# Substitutions in a minibinder against RaiA

The target was the ribosome-associated translation inhibitor RaiA from Gemmatimonadota.

Target sequence: MDVPPEIAFRGLEPTDALKSRILEGIDDLEEVHSRMVSCRVVVEDTTPGRTSGKVFRVRVDVGIPGNSLVVDWKPETDDDVVDADQAIRNAFSVARRRLRKAGEKTRAGL

Starting binder sequence: QLPRFSERAQRYILRKLPWILAIMGMAGARAANGRVVRDLSPEEQIEWLYRNYPRHYERWAARAQ

Predicted structure:
Amino acid sequence: MDVPPEIAFRGLEPTDALKSRILEGIDDLEEVHSRMVSCRVVVEDTTPGRTSGKVFRVRVDVGIPGNSLVVDWKPETDDDVVDADQAIRNAFSVARRRLRKAGEKTRAGL
Amino acid sequence: QLPRFSERAQRYILRKLPWILAIMGMAGARAANGRVVRDLSPEEQIEWLYRNYPRHYERWAARAQ
Repeated sequence: MDVPPEIAFRGLEPTDALKSRILEGIDDLEEVHSRMVSCRVVVEDTTPGRTSGKVFRVRVDVGIPGNSLVVDWKPETDDDVVDADQAIRNAFSVARRRLRKAGEKTRAGL
Repeated sequence: QLPRFSERAQRYILRKLPWILAIMGMAGARAANGRVVRDLSPEEQIEWLYRNYPRHYERWAARAQ
């Protein structure tokens, strides 16, 4: 990937630990698809004002030649909420699986 | 001090410097000697990554081999 990834935090402090987790996630994506051209990550606290049970949303936008892939991860219910680190890991796990599947399209059509 | 890497491995590791600077918000980062990290030699930039981001560096070095 020739350009640096773009990262934004909305409603939470952009700590070095969370930034490092995102970097690991982007490295994971590059491992499964060598032709990535862009990556944008947004991490959002959708529940400003809660002290516990915060709901984090993580969006991962990946550009590949001739296409794009968007993961917009959030917990399905308030009982499934996780901290920001785990939300980031969950979003990148989904993105990695979908990006791998995108590279296997011709095989999957069999 | 640092392990010697092949030219291929060094290029892979050096590609990560712009990513680190962008992700960590450090576009104007300075090394301990006061020089801007982006202006260091390739060898000095690799050493900076090793000193400041050792866990990421070890992952990149392992993948480059």

Binding was never measured, and all structures and effects described here are computed predictions.

## W to F at position 19, R to L at position 63

This mutant was strongly disfavored by the calculation. In binder helix 1, W19 had rested against target M1, P4, P5, I26 and E30, while R63 in helix 3 had touched target E31. With both side chains shortened, the binder could not be placed reliably, and the starting sequence remained the working design.

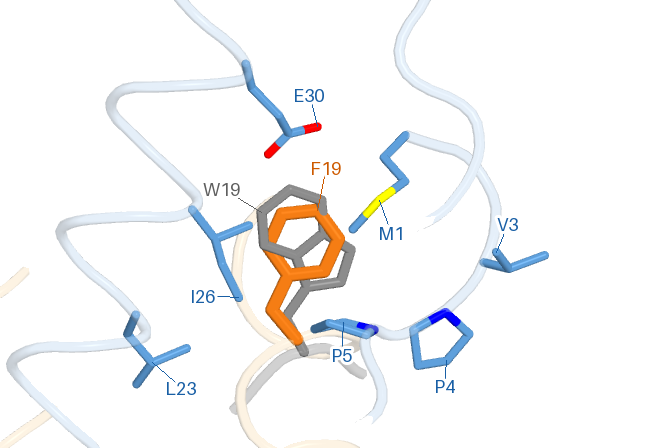
W to F at position 19 is shown near target M1, P4, P5 and I26, with the old side chain gray, the new one orange and target residues blue. Throughout, dashed lines are the polar contacts of just the one model drawn; some don't hold up in repeat predictions, and the text doesn't count them.

## Y to F at position 12, W to E at position 19

Predicted binding was essentially unchanged, and the pair was not kept. In binder helix 1, position 12 lost only a marginal contact with target E30. E19 touched target P5 and hydrogen-bonded to the M1 backbone, but lay near the like charges of D27 and E30. New packing by binder I23 and W60 may have offset the missing indole ring.

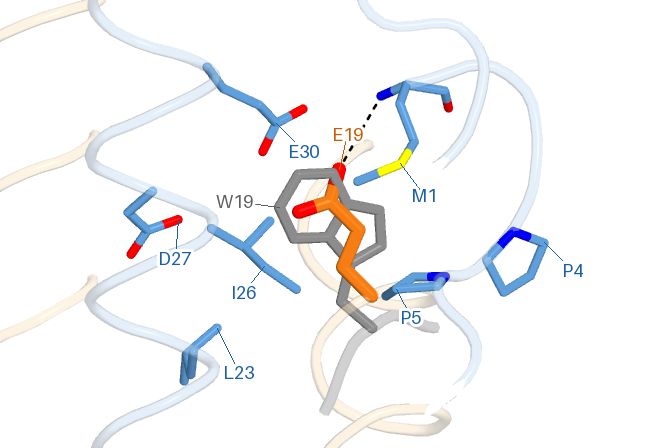
W to E at position 19 is shown with target M1, P5, D27 and E30.

## K to Q at position 16, I to Q at position 23

These substitutions were predicted to impair binding severely. In binder helix 1, K16 had formed salt bridges with target D27 and E30, and I23 had nestled against target P5, I7, K19 and L23. Glutamine offers neither the charge nor the hydrophobic surface, and no reliable complex emerged.

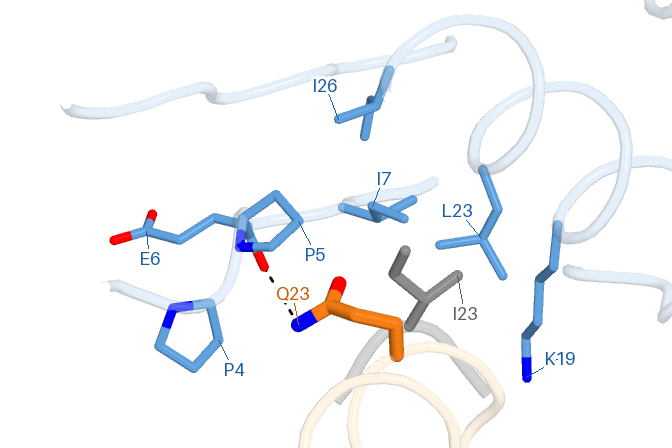
I to Q at position 23 is shown with target P5, I7, K19 and L23.

## K to W at position 16, A to N at position 22

The mutant was expected to be a much weaker binder. Tryptophan could not replace the salt bridges of binder K16, and neighboring A22 had only grazed target P4. Lost charge pairing was a plausible cause, but the binding mode was too uncertain to tell.

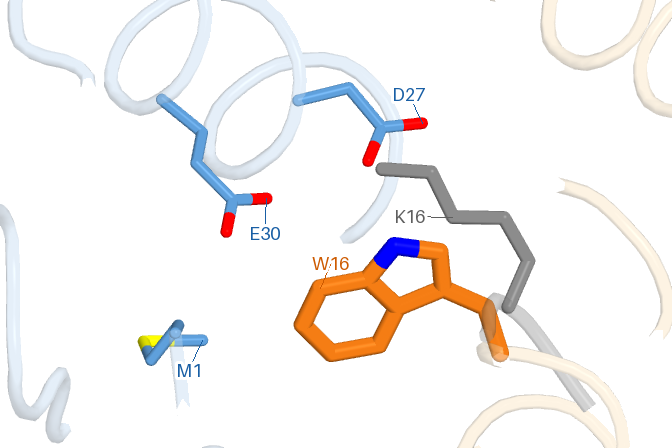
K to W at position 16 is shown with target M1, D27 and E30.

## K to M at position 16, I to Q at position 23

This combination was computed to be highly unfavorable. Methionine kept roughly the reach of binder K16 without its charge, while glutamine again put a polar group against a largely nonpolar target patch. The model found no dependable placement.

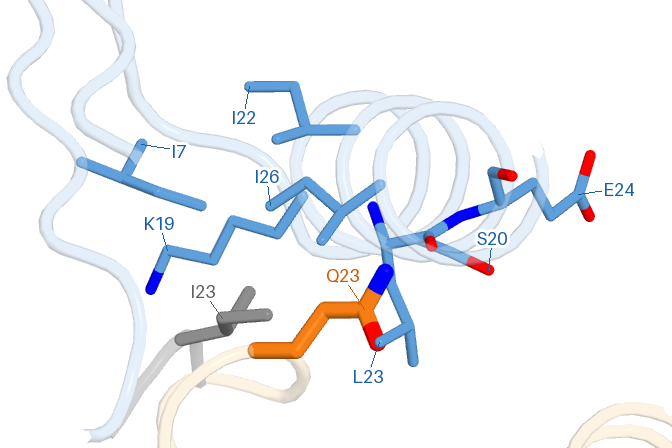
I to Q at position 23, overlaid on the earlier design's pose, is shown with target I7, K19 and L23.

## M to F at position 24, W to Y at position 60

The calculation strongly favored this mutant, which became the working design. In binder helix 1, F24 kept the methionine's contacts with target D16 and K19 and also reached S20. In helix 3, Y60 preserved the hydrogen bond to target D27 and added packing against it. Elsewhere, binder R15 gained a hydrogen bond to the target M1 backbone, while R59 lost its salt bridge to E31. Either new ring may have improved the fit.

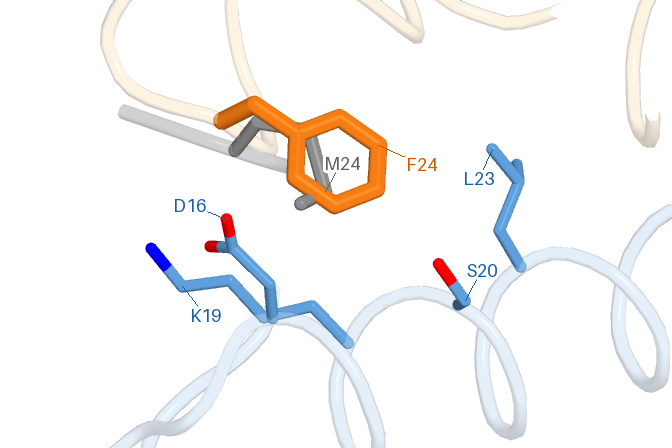
M to F at position 24 is shown with target D16, K19, S20 and L23.

## A to R at position 27, Y to F at position 53

The pair was predicted to improve binding and was carried forward. Both positions lay in binder loops and made no lasting target contact before or after. Binder R59 regained its salt bridge to target E31, but other contacts were lost, so the interface offered no clear explanation.

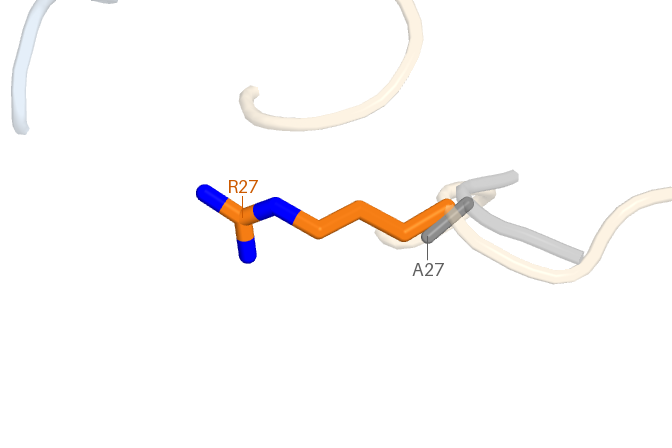
A to R at position 27 is shown, with no target residue near enough to be drawn.

## K to R at position 16, W to R at position 19

This mutant was expected to be a weaker binder than the working design. Binder R16 paired with target E30 and E31 instead of D27 and E30. R19 formed salt bridges to D27 and E30 but gave up the tryptophan's contacts with M1 and P4. Binder R59 and R63 both lost their salt bridges to E31, suggesting that the arginines partly competed for the same acids.

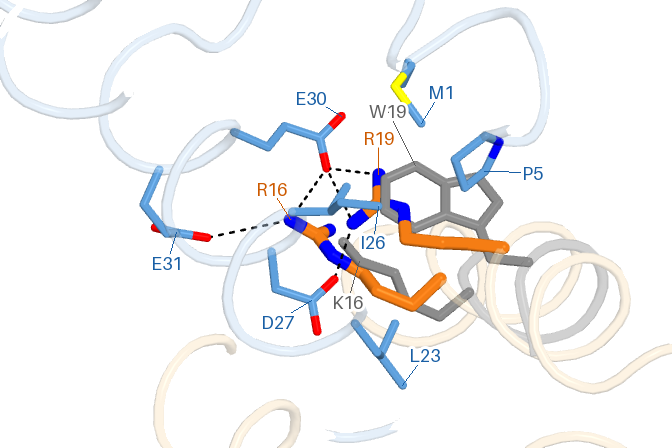
W to R at position 19 and K to R at position 16 are shown with target D27, E30 and E31.

## A to F at position 22, Y to F at position 60

A large impairment of binding was predicted. Binder F22 touched target P4, as alanine had. F60 still lay against target D27 but lacked the hydroxyl needed to hydrogen-bond to it, and binder R59 lost contacts with D27 and E31. The missing hydroxyl was a likely contributor, although the bulk at position 22 could also have mattered.

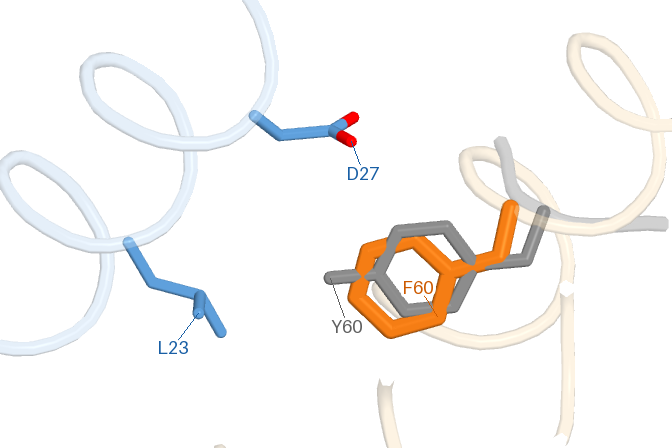
Y to F at position 60 is shown with target L23 and D27.

## R to Q at position 55, Y to R at position 60

These helix 3 substitutions were heavily disfavored by the calculation. Glutamine removed the charge that had paired binder R55 with target E24, and a flexible arginine replaced the ring lying against target D27. Although the charge of R60 suited an aspartate in principle, no well-defined complex resulted.

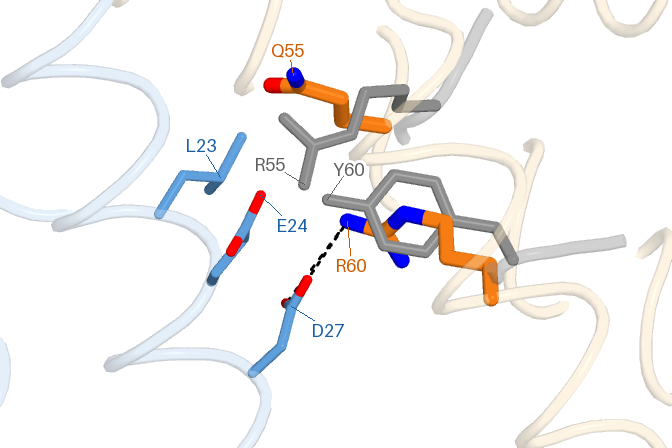
Y to R at position 60 and R to Q at position 55 are shown with target L23, E24 and D27.

## P to V at position 18, R to Y at position 63

The mutant was expected to be a stronger binder and became the working design. In binder helix 1, V18 only brushed target P4, as proline had. Y63 kept the packing against target E31 without the salt bridge, and the binder I23 backbone gained a hydrogen bond to target K19. Removing proline may have eased the helix geometry, but its effect was not isolated.

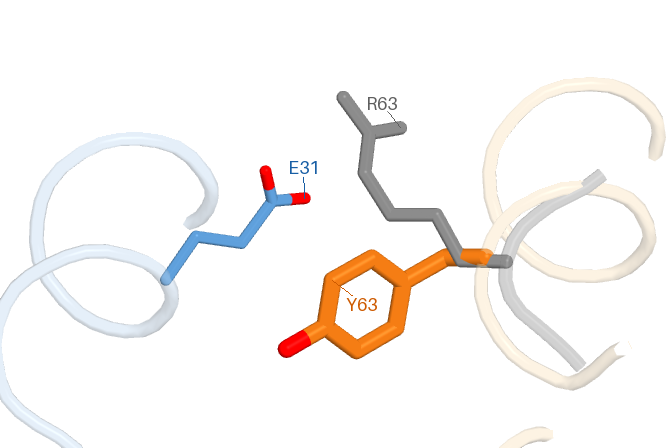
R to Y at position 63 is shown with target E31.

## W to K at position 19, I to Q at position 23

Together these were computed to be very unfavorable. Both hydrophobic binder side chains covering the region around target P5 became polar, and the binder's position could no longer be determined with confidence.

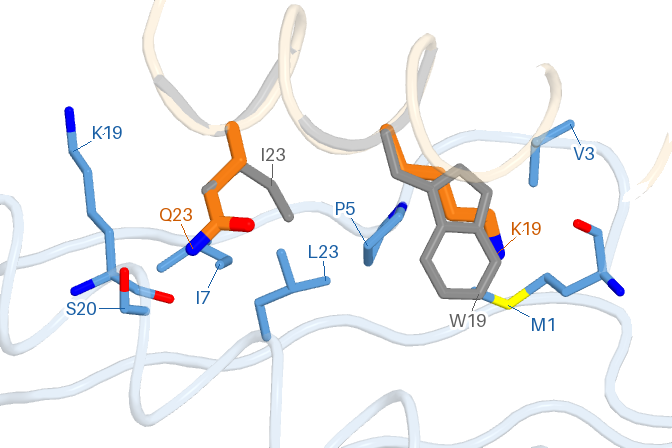
W to K at position 19 and I to Q at position 23, overlaid on the earlier design's pose, are shown with target M1, P5, I7 and L23.

## F to A at position 24, H to Q at position 56

Binding was predicted to be greatly impaired. Binder A24 was too short to maintain contact with target D16, K19 and S20. In helix 3, Q56 kept the histidine's hydrogen bond to target S20 but not its packing on S20 and L23. Losing both rings probably left this end of the target helix poorly covered.

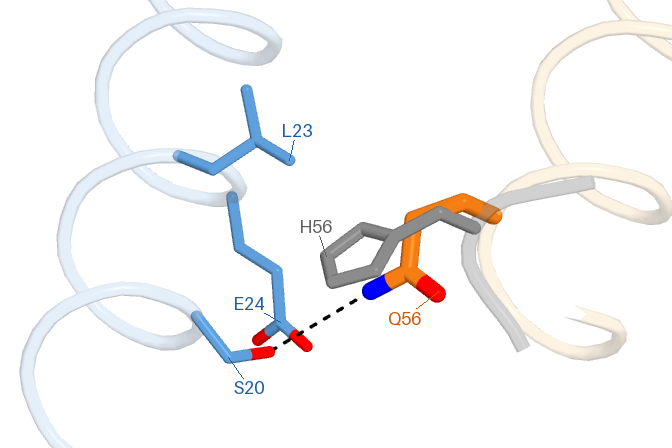
H to Q at position 56 is shown with target S20, L23 and E24.

## R to F at position 15, F to M at position 24

The calculation strongly disfavored this pair. In binder helix 1, F15 lay against target M1 and D2, sacrificing the arginine's hydrogen bond to the M1 backbone and salt bridge to E30. Binder M24 touched target K19 and S20 but not D16, and binder H56 lost its hydrogen bond to S20. Nonpolar contact apparently did not repay these losses.

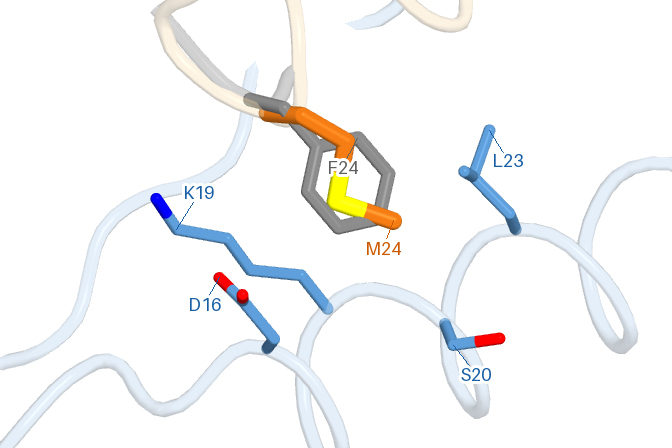
F to M at position 24 is shown with target D16, K19, S20 and L23.

## W to M at position 19, H to F at position 56

A much weaker binder was expected from these substitutions. Of the tryptophan's target partners, binder M19 retained only P5. F56 packed against target S20, L23 and E24 but could not hydrogen-bond to S20. Hydrophobicity alone seemed insufficient to replace both original residues.

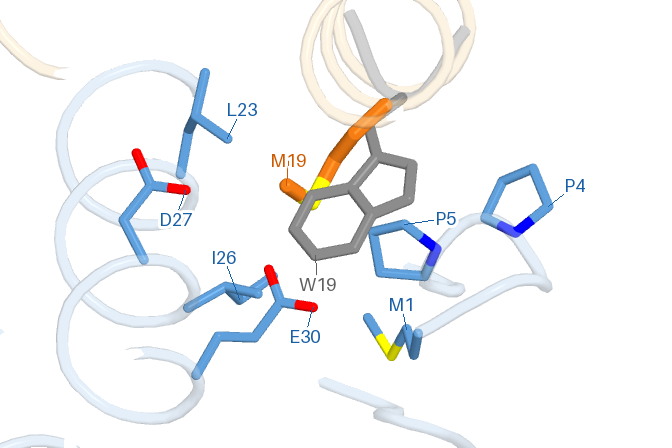
W to M at position 19 is shown with target M1, P4, P5 and I26.

## W to R at position 19, F to M at position 24

This mutant was computed to be markedly unfavorable. Binder R19 again paired with target D27 and E30 but left M1, P4 and I26, while M24 traded target S20 for L23. Binder R15 also lost its bonds to M1 and E30. The new salt bridges apparently could not compensate.

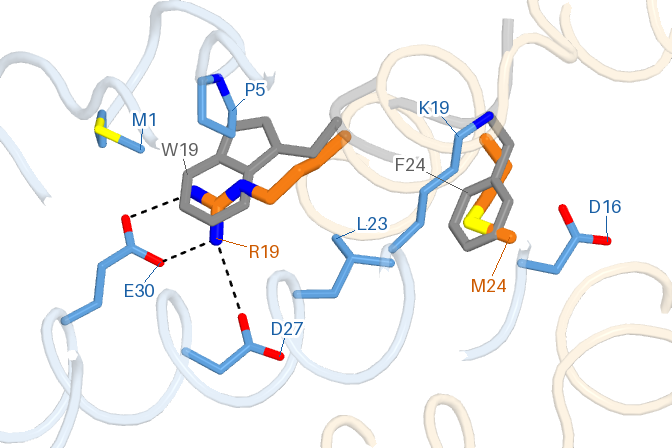
W to R at position 19 and F to M at position 24 are shown with target P5, D16, K19, D27 and E30.

## W to V at position 19, R to N at position 59

The substitutions were predicted to impair binding sharply. The small binder V19 reached only target P5. In helix 3, R59 had lain against target D27 and formed salt bridges with D28 and E31, whereas the short, neutral asparagine made no persistent contact.

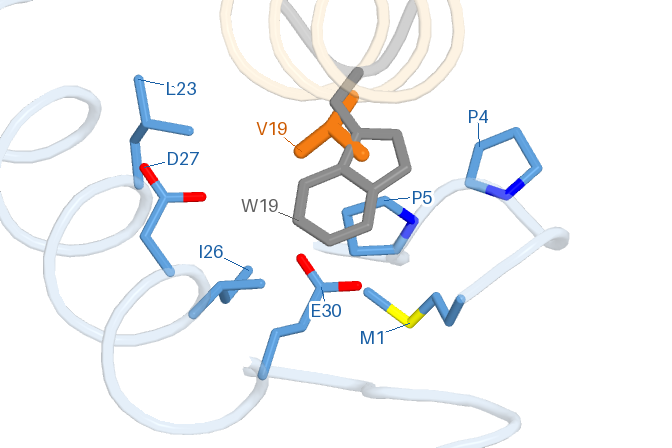
W to V at position 19 is shown with target M1, P4, P5 and I26.

## K to Q at position 16, F to W at position 24

This pair was strongly disfavored by the calculation. Binder Q16 offered a hydrogen bond to target D27 in place of salt bridges to D27 and E30. W24 hydrogen-bonded to target D16 but shifted its packing from S20 to L23. Lost charge fitted the earlier results at position 16, though the larger ring may also have contributed.

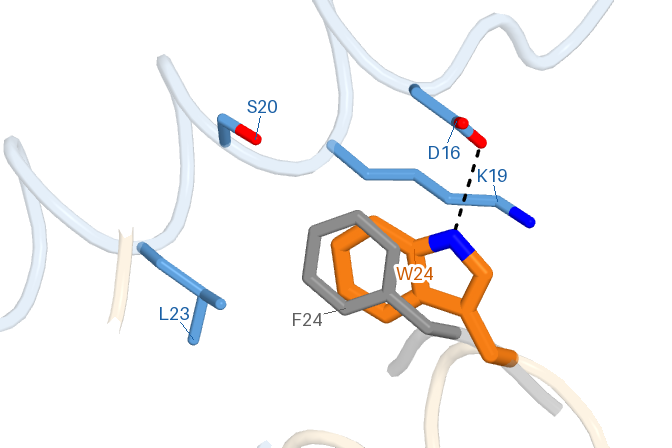
F to W at position 24 is shown with target D16, K19, S20 and L23.

## The final design and what the predictions favored

The best design carried V18, F24, R27, F53, Y60 and Y63. It was expected to be a much stronger binder than the starting sequence, and its interface was modelled with confidence.

Final binder sequence: QLPRFSERAQRYILRKLVWILAIFGMRGARAANGRVVRDLSPEEQIEWLYRNFPRHYERYAAYAQ

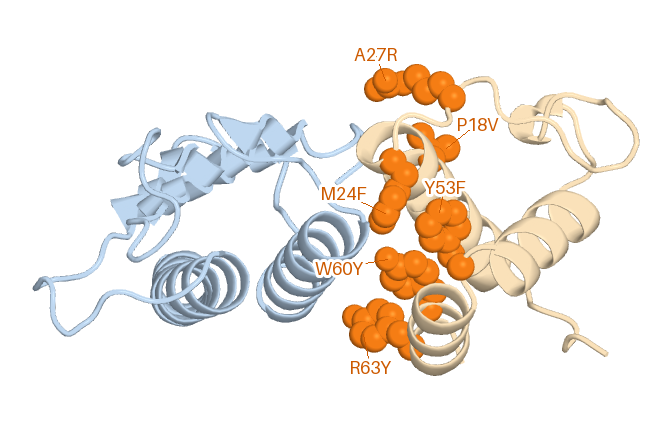
The final complex is shown with the target pale blue, the binder pale orange and side chains that differ from the start as orange spheres.

Because substitutions came in pairs, preferences at single positions remained inferences. The predictions favored hydrophobic cover from binder helix 1: W19 over target M1, P4, P5 and I26, I23 against P5, I7 and L23, and F24 against D16, K19 and S20. Every mutant with glutamine at position 23 or a replacement for F24 was disfavored. So were those replacing W19, except for the roughly neutral one with glutamate.

Along the target's acidic helix face, the predictions favored positive side chains at binder positions 15 (for E30), 16 (D27 and E30), 55 (E24) and 59 (D28 and E31). Rings able to hydrogen-bond suited positions 56 and 60, with histidine at target S20 and tyrosine at D27, while tyrosine could replace arginine beside E31 at position 63. The changes to avoid were neutralizing those key charges, removing the hydrogen-bonding groups from positions 56 and 60, and trading the ring at position 19 for extra positive charge.